The target, an NADPH-dependent FMN reductase from Eubacteriales (possibly a single domain of it): MPELKKMILMADVLLIGTPIYAGNITAQMKLLLDRMSYWMHLMCLCGKPTALLTSSCGNGANFVKTYLSSAVKFMGGREVSFQNYLVFTENDVQEVENVQRTEEMVADIIGALNDPTHIGERERKDLDYIFHSMQKNMKLYEEEPNFEYRFWKHNGFFEFESYMDVIMNSERIISDFGGTL

The starting binder, a 72-residue minibinder: HEPSLEIDVVIQHGDELLFLTAAETLRLAGVEPIEPKTEGSAREVLTELRRFLVRGFPRGFDFFIIAIRRRS

Predicted complex (target, then binder):
């Protein structure tokens, strides 16, 4: 786990992929997200462009997208691409359509690499609201600092007035915060 | 004109997290790489990984995470 967390924090663009089984993410994906749920208090993915990929042979893509998009946003990440690959049987792939989906995702990732601070107006407002809400909550631990408060203090998150200020002015989040991320 | 990239891949396979290069990932998925692309232009690297992404998830893969980094 510490090695995976460091890899995620050092990425310039993060790509997360899961199949949709029984209308949801996999049990192993859910277990990972549960174990990383404290990252939603840290907002340690602030500014990180994130692409989401699913595969399905039926319904469920919209539900899973909504769930994963929310998880990324609460961790402070920016969703820059989403694609659902169609797989009608285990061995059947709609190759032409899925190639087109890949080209769209590649373009989105390259765009994010070339303009790493660009954010859509709606997403900016959502992330700014989440950042302010969490900043207010983290200040409650000033007198009895918990781990999340110390992380916010160490990274200067209390000194910024907005989510955009964080991504424009903060240095890359320190991945080695005592090995406890 | 495109940035040069380095990538790392993590796959949940059964009860294990596997840390792989792009080439190792393609071989594990049953796709023989024409030439390993763990670095190069962004389009070239991601296009090689298309072969893995288009196949979806072979049985036994529960998720993947790919970290994409610019080379200076």
């Amino acid at each position: 786990m510490p090695e995976l967390k460091k890899m995620i924090l050092m990425a310039d663009v993060l790509l997360i992929g899961t199949p949709i089984y029984a209308g949801n993410i996999t049990a192993q994906m859910k277990l990972l997200l549960d174990r990383m749920s404290y990252w939603m208090h840290l907002m340690c993915l602030c500014g990180k462009p994130t692409a989401l990929l699913t595969s399905s042979c039926g319904n469920g893509a919209n539900f899973v997208k909504t769930y994963l998009s929310s998880a990324v946003k609460f961790m402070g990440g920016r969703e820059v691409s989403f694609q659902n690959y169609l797989v009608f049987t285990e061995n059947d792939v709609q190759e032409v359509e899925n190639v087109q989906r890949t080209e769209e995702m590649v373009a989105d990732i390259i765009g994010a690499l070339n303009d790493p601070t660009h954010i859509g107006e709606r997403e900016r407002k959502d992330l700014d609201y989440i950042f302010h809400s969490m900043q207010k909550n983290m200040k409650l631990y000033e007198e009895e600092p918990n781990f999340e408060y110390r992380f916010w203090k160490h990274n200067g998150f209390f000194e910024f007035e907005s989510y955009m200020d964080v991504i424009m002015n903060s240095e890359r989040i320190i991945s080695d915060f005592g090995g406890t991320l | 004109h495109e940035p040069s990239l380095e990538i790392d891949v993590v796959i949940q396979h059964g009860d294990e997290l596997l840390f792989l290069t792009a080439a190792e990932t393609l071989r594990l998925a049953g796709v023989e790489p024409i030439e390993p692309k763990t670095e190069g232009s962004a389009r070239e690297v991601l296009t090689e990984l298309r072969r893995f992404l288009v196949r979806g998830f072979p049985r036994g893969f529960d998720f993947f995470i790919i970290a994409i980094r610019r080379r200076s």

The site centers on a target strand running from Asp12 into Gly17, which pairs with the binder's third strand through backbone hydrogen bonds. On one side, the binder's sheet meets the target's Leu4, Met7, Gln28, Met29 and Leu32. On the other, the binder's second helix lies against the target's Leu53, Tyr85 and a helix bearing Thr102, Val106 and Ile110.

All structures and outcomes here are model predictions, and experiments might show something different. Each step alters the binder and is compared with the parent sequence, the best design up to that point.

Step 1. What happens when F63E and R69S are made together in the third strand?

Prediction: A large loss, and the parent sequence stays. Phe63 lies against the target's Gln28, Met29 and Leu32. Glu63 hydrogen-bonds to the target's Thr26 but gives up Leu32, while Ser69 only grazes the target's Met10, where Arg69 rested. The binder's Phe57 also leaves target residues Gly17 to Pro19. Putting a charge in a largely nonpolar pocket is a plausible cost, though the two substitutions cannot be separated.

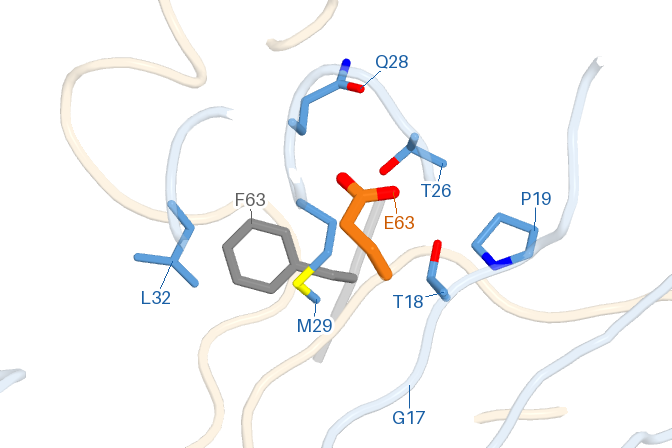
F63E near the target's Thr26, Gln28, Met29 and Leu32, with the old side chain gray, the new one orange and target residues blue. In every panel, a dashed line is a polar contact in that particular model; the discussion ignores those that don't recur across predictions.

Step 2. How does R51L, in the second helix, fare?

Prediction: It ranks higher and becomes the parent sequence. Neither arginine nor leucine holds a steady contact with the target here. Elsewhere, the binder's Glu39 gains the target's Val106 and Ile110, while the binder's Leu46 loses Val106. The helix may settle differently, but the contacts offer no clear explanation.

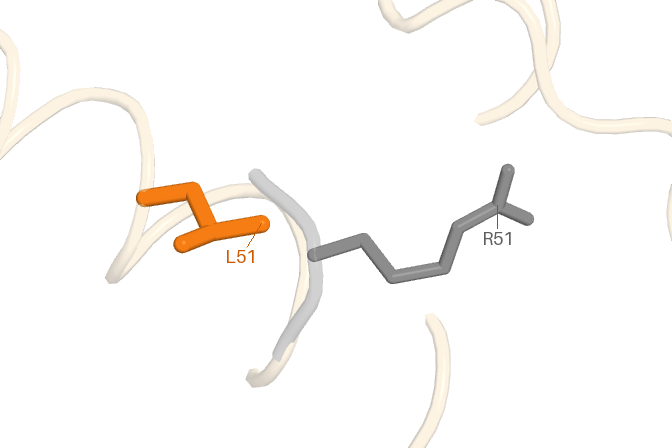
R51L, with no target residue near enough to draw.

Step 3. What follows from D8N in the first strand together with R43K in the second helix?

Prediction: The pair is computed to be unfavorable and is dropped. Asn8 touches the target's Met7 just as Asp8 does. Arg43, however, lies against the target's Val106 and forms a salt bridge with its Glu103, whereas Lys43 makes no lasting contact. Lysine keeps the charge but lacks arginine's reach and broad hydrogen-bonding tip, which makes it the likelier cause, although it is not tested alone.

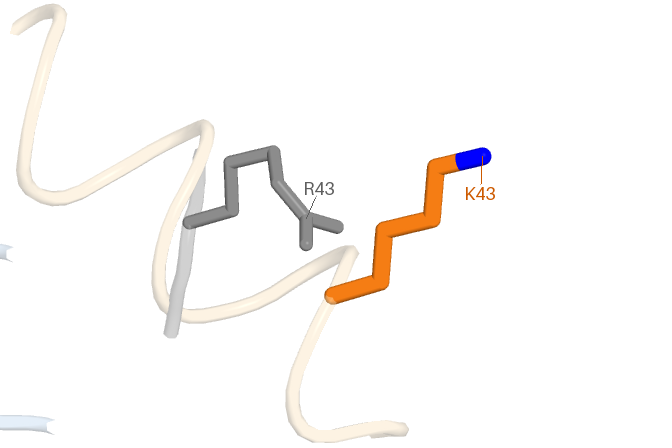
R43K, with no target residue close enough to appear.

Step 4. What does P58L do, toward the end of the second helix?

Prediction: A gain, and Leu58 joins Leu51 in the parent sequence. Pro58 has no steady partner, while leucine reaches the target's Val87, Thr89 and Glu90. The benefit could come from that added contact or simply from removing proline, which restricts the backbone and cannot donate a helical hydrogen bond.

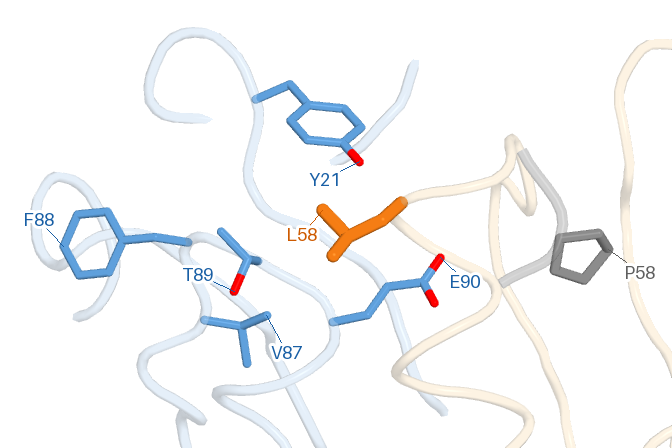
P58L beside the target's Val87, Phe88, Thr89 and Glu90.

Step 5. What is the effect of L46S, earlier in the same helix?

Prediction: The design ranks far lower and is discarded. Leu46 rests on the target's Val106, which serine hardly reaches. The binder's Arg43 also loses the target's Val106 and Ile110, and its Glu39 loses Ile110. A small polar side chain probably leaves a hydrophobic gap and loosens this stretch of helix from the target.

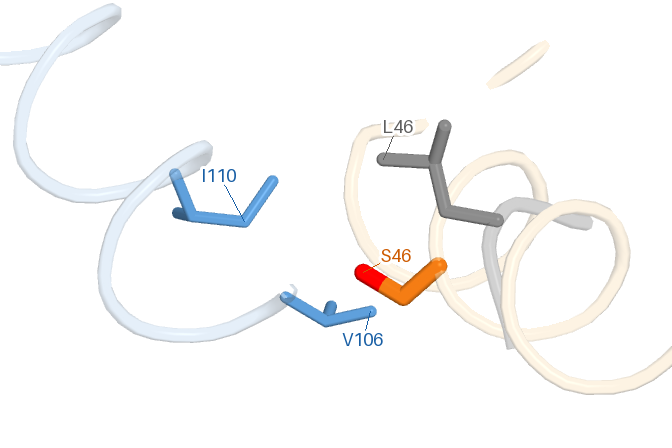
L46S opposite the target's Val106 and Ile110.

Step 6. How does the third strand respond to A67L?

Prediction: Essentially no change, so Ala67 stays. Alanine touches the target's Met7, and leucine extends to Ile8, Ala11 and Leu14 as well. There appears to be room for a larger nonpolar group, but filling it brings no computed advantage.

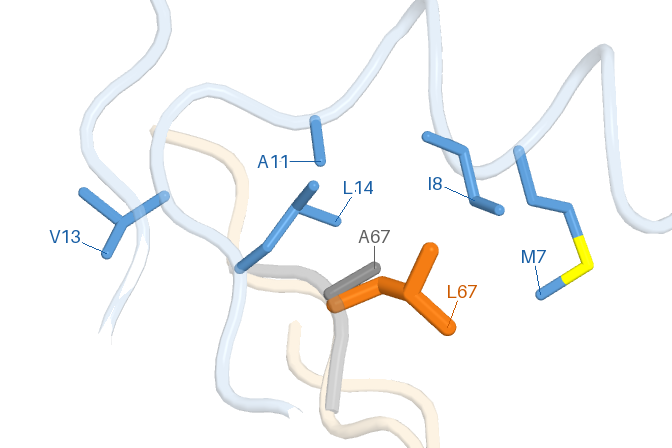
A67L among the target's Met7, Ile8, Ala11 and Leu14.

Step 7. What results from pairing L58P in the second helix with D62E in the third strand?

Prediction: A loss, leaving the parent sequence as it is. Proline gives up leucine's contacts with the target's Val87, Thr89 and Glu90. Glu62 keeps Asp62's backbone hydrogen bond to the target's Thr26 and adds further bonds involving the target's Thr18, Thr26 and Gln28. Since step 4 favors leucine over proline, the reversal is the likely cause. The extra hydrogen bonds do not rescue the pair, and the effect of D62E alone is unknown.

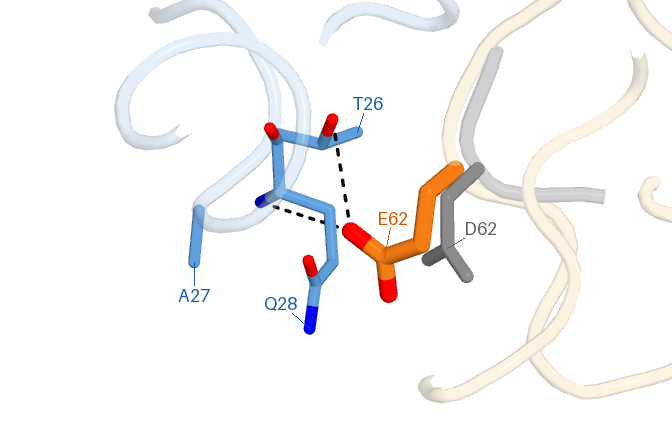
D62E next to the target's Thr26, Ala27 and Gln28.

Step 8. Where do D8S in the first strand and R55K in the second helix leave the design?

Prediction: About level with the parent sequence, which is retained. Ser8 sits against the target's Met7, which Asp8 only brushes in this pose. Arg55 touches the target's Val93 and hydrogen-bonds to its Gln94, while Lys55 keeps Val93 and trades Gln94 for Glu90. Either these polar contacts matter little or their effects cancel.

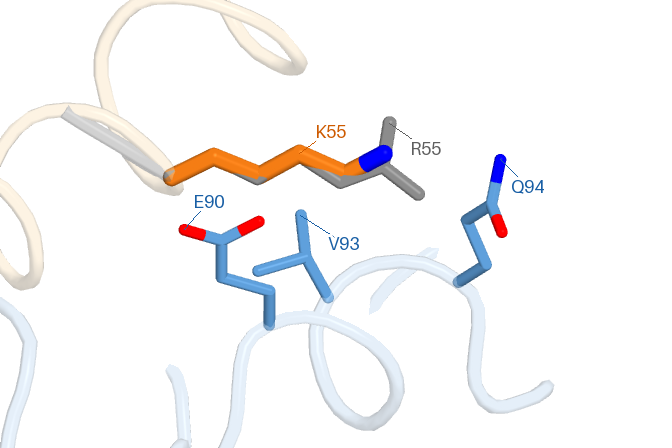
R55K near the target's Glu90, Val93 and Gln94.

Step 9. What comes of P3L in the N-terminal loop combined with R50I in the second helix?

Prediction: The combination is computed to be favorable, and both substitutions enter the parent sequence. Pro3 has no stable contact at this stage, whereas Leu3 lies on the target's Ile110 and Leu113. Arg50 reaches the target's Leu15, Leu53, Tyr85 and Thr102, hydrogen-bonding to the last two. Ile50 forfeits those bonds and nestles against the target's Leu15, Thr102 and Met105. Covering a hydrophobic patch could help, as could removing a charge from mostly nonpolar surroundings, but neither substitution can be credited alone.

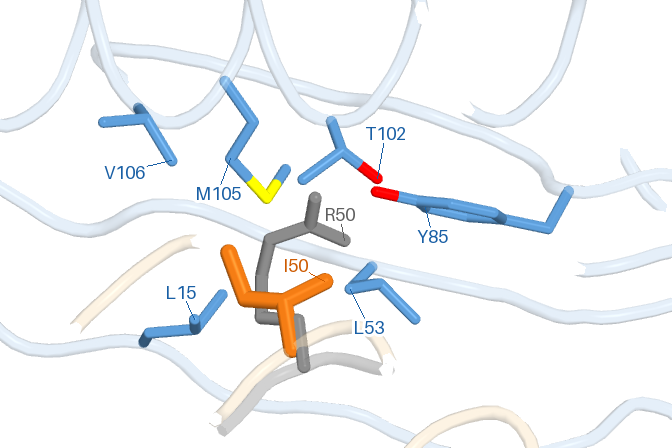
R50I among the target's Leu15, Leu53, Tyr85, Thr102 and Met105.

Step 10. What happens with L58A in the second helix?

Prediction: No appreciable difference, and Leu58 is kept. Alanine loses the target's Val87 and Thr89 and scarcely meets Glu90, so leucine's contacts seem dispensable. Read alongside steps 4 and 7, this suggests that the position mainly benefits from a helix-friendly residue in place of proline.

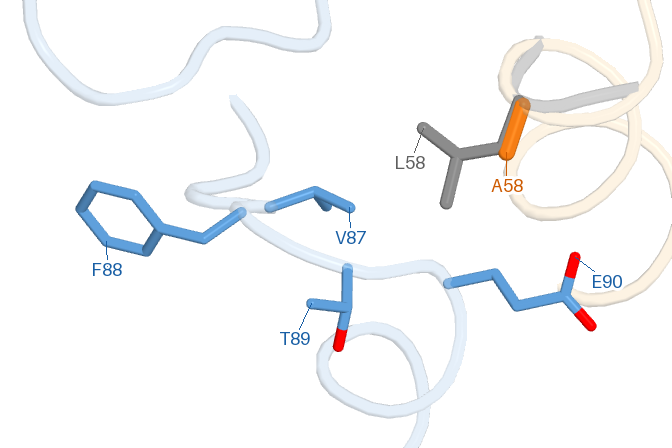
L58A facing the target's Val87, Thr89 and Glu90.

Step 11. How does V54M, one helical turn earlier, compare?

Prediction: It ranks about the same and is not adopted. Both side chains touch the target's Leu53 and Tyr85, and the longer methionine adds Val93. Valine may already cover the useful part of this nonpolar surface.

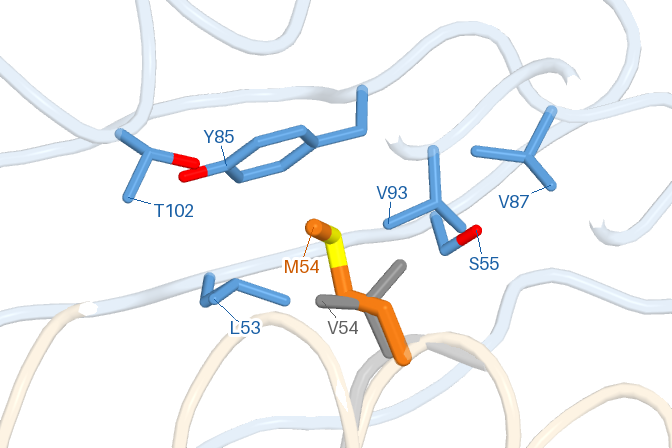
V54M near the target's Leu53, Tyr85 and Val93.

Step 12. What do R59I in the second helix and F63W in the third strand do together?

Prediction: The effect is neutral, and neither is carried forward. Ile59 loses Arg59's salt bridge to the target's Glu90. Trp63 keeps phenylalanine's contacts with the target's Gln28, Met29 and Leu32, exchanges Thr18 for Leu4, and hydrogen-bonds to the Gln28 backbone. Together with step 1, this fits a pocket suited to aromatic rings. The salt bridge may be expendable, unless tryptophan is compensating for it.

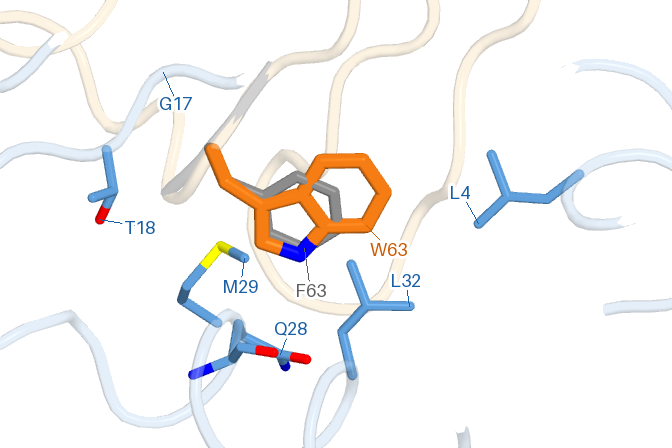
F63W among the target's Leu4, Gln28, Met29 and Leu32.

Step 13. What is the outcome of L17R in the second strand?

Prediction: The ranking hardly moves, so the parent sequence stands. Arginine touches the target's Leu4, as leucine does. Its aliphatic stem can probably supply that contact while the charged tip stays in solvent.

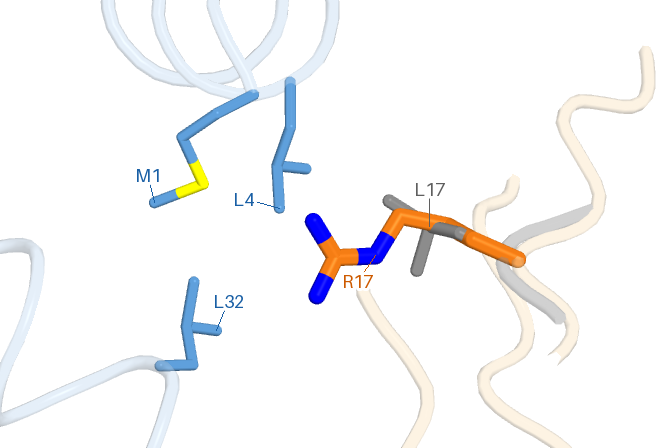
L17R near the target's Met1, Leu4 and Leu32.

Step 14. How does R70N, at the end of the third strand, affect the design?

Prediction: Neither a gain nor a loss, and Arg70 remains. Asparagine loses arginine's hydrogen bonds to the target's Asn114 and Leu113 backbone, but keeps the backbone bond to the target's Asp12. The lost bonds lie at the edge of the site, where water may readily replace them.

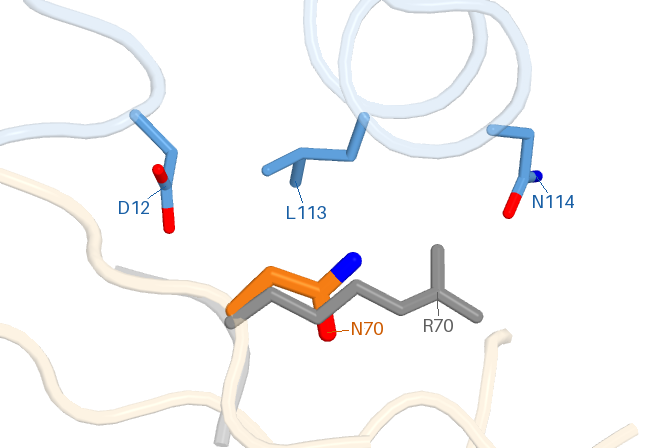
R70N beside the target's Asp12, Leu113 and Asn114.

Step 15. What does I68V do in the same strand?

Prediction: The two versions are computed to be comparable, and Ile68 stays. Valine preserves the backbone pairing with the target's Asp12 and Val13 and the side-chain contacts with its Val13 and Leu113, although the binder's Leu3 slips off Leu113. Both residues are β-branched and suit a strand, which may explain the tolerance.

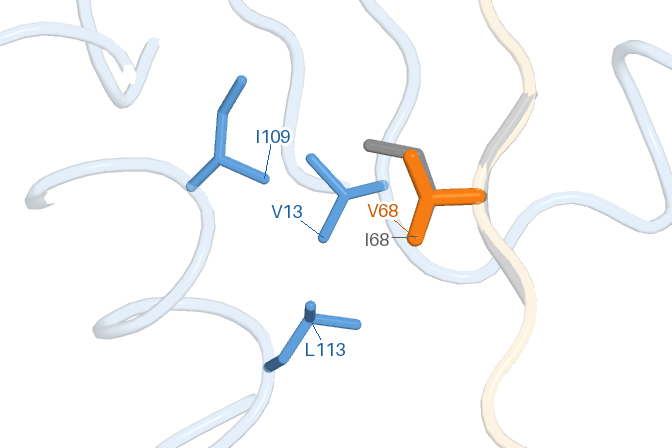
I68V against the target's Val13, Ile109 and Leu113.

Step 16. How does L17V, in the second strand, fare?

Prediction: No real change, and it is not kept. The shorter valine no longer holds leucine's contact with the target's Leu4. With arginine also tolerated, this position seems to contribute little.

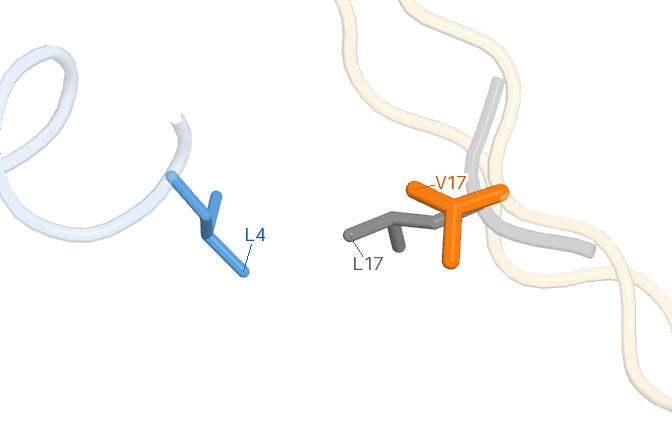
L17V near the target's Leu4.

The best design overall carries P3L, R50I, R51L and P58L. It ranks far higher than the starting binder, and its interface is predicted with confidence.

Its sequence: HELSLEIDVVIQHGDELLFLTAAETLRLAGVEPIEPKTEGSAREVLTELILFLVRGFLRGFDFFIIAIRRRS

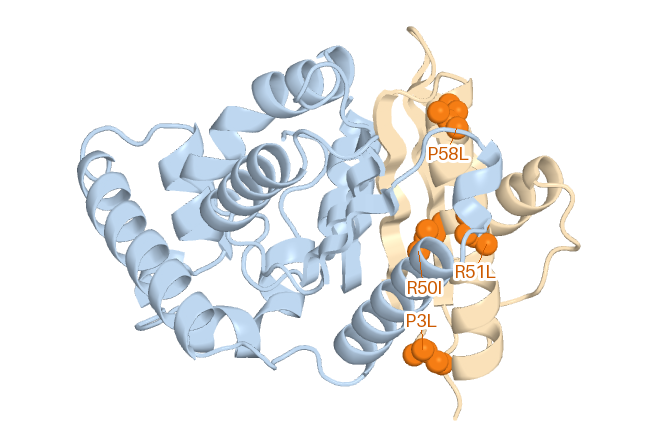
The final complex, with the target pale blue, the binder pale orange and the side chains that differ from the start as orange spheres.

For this target, the predictions favor a paired strand with nonpolar packing on both sides. The binder's Phe64, Ile66 and Ile68 make backbone hydrogen bonds to the target's strand, and its Phe57 covers target residues Gly17 to Pro19. Of these, only position 68 is varied, and it accepts valine. The clearest side-chain requirement is a sizable hydrophobic residue at binder position 46, facing the target's Val106. Evidence from paired substitutions also supports an aromatic ring at 63, arginine at 43, and leucine at 3 together with isoleucine at 50. Leucine is preferred to arginine at 51 for reasons that remain unclear, and either leucine or alanine serves at 58.

The predictions argue against serine at binder position 46 and proline at 58 and, less certainly, against glutamate at 63 and lysine at 43. Extra bulk at 54 or 67 brings no predicted benefit, while positions 17 and 70 appear tolerant of change.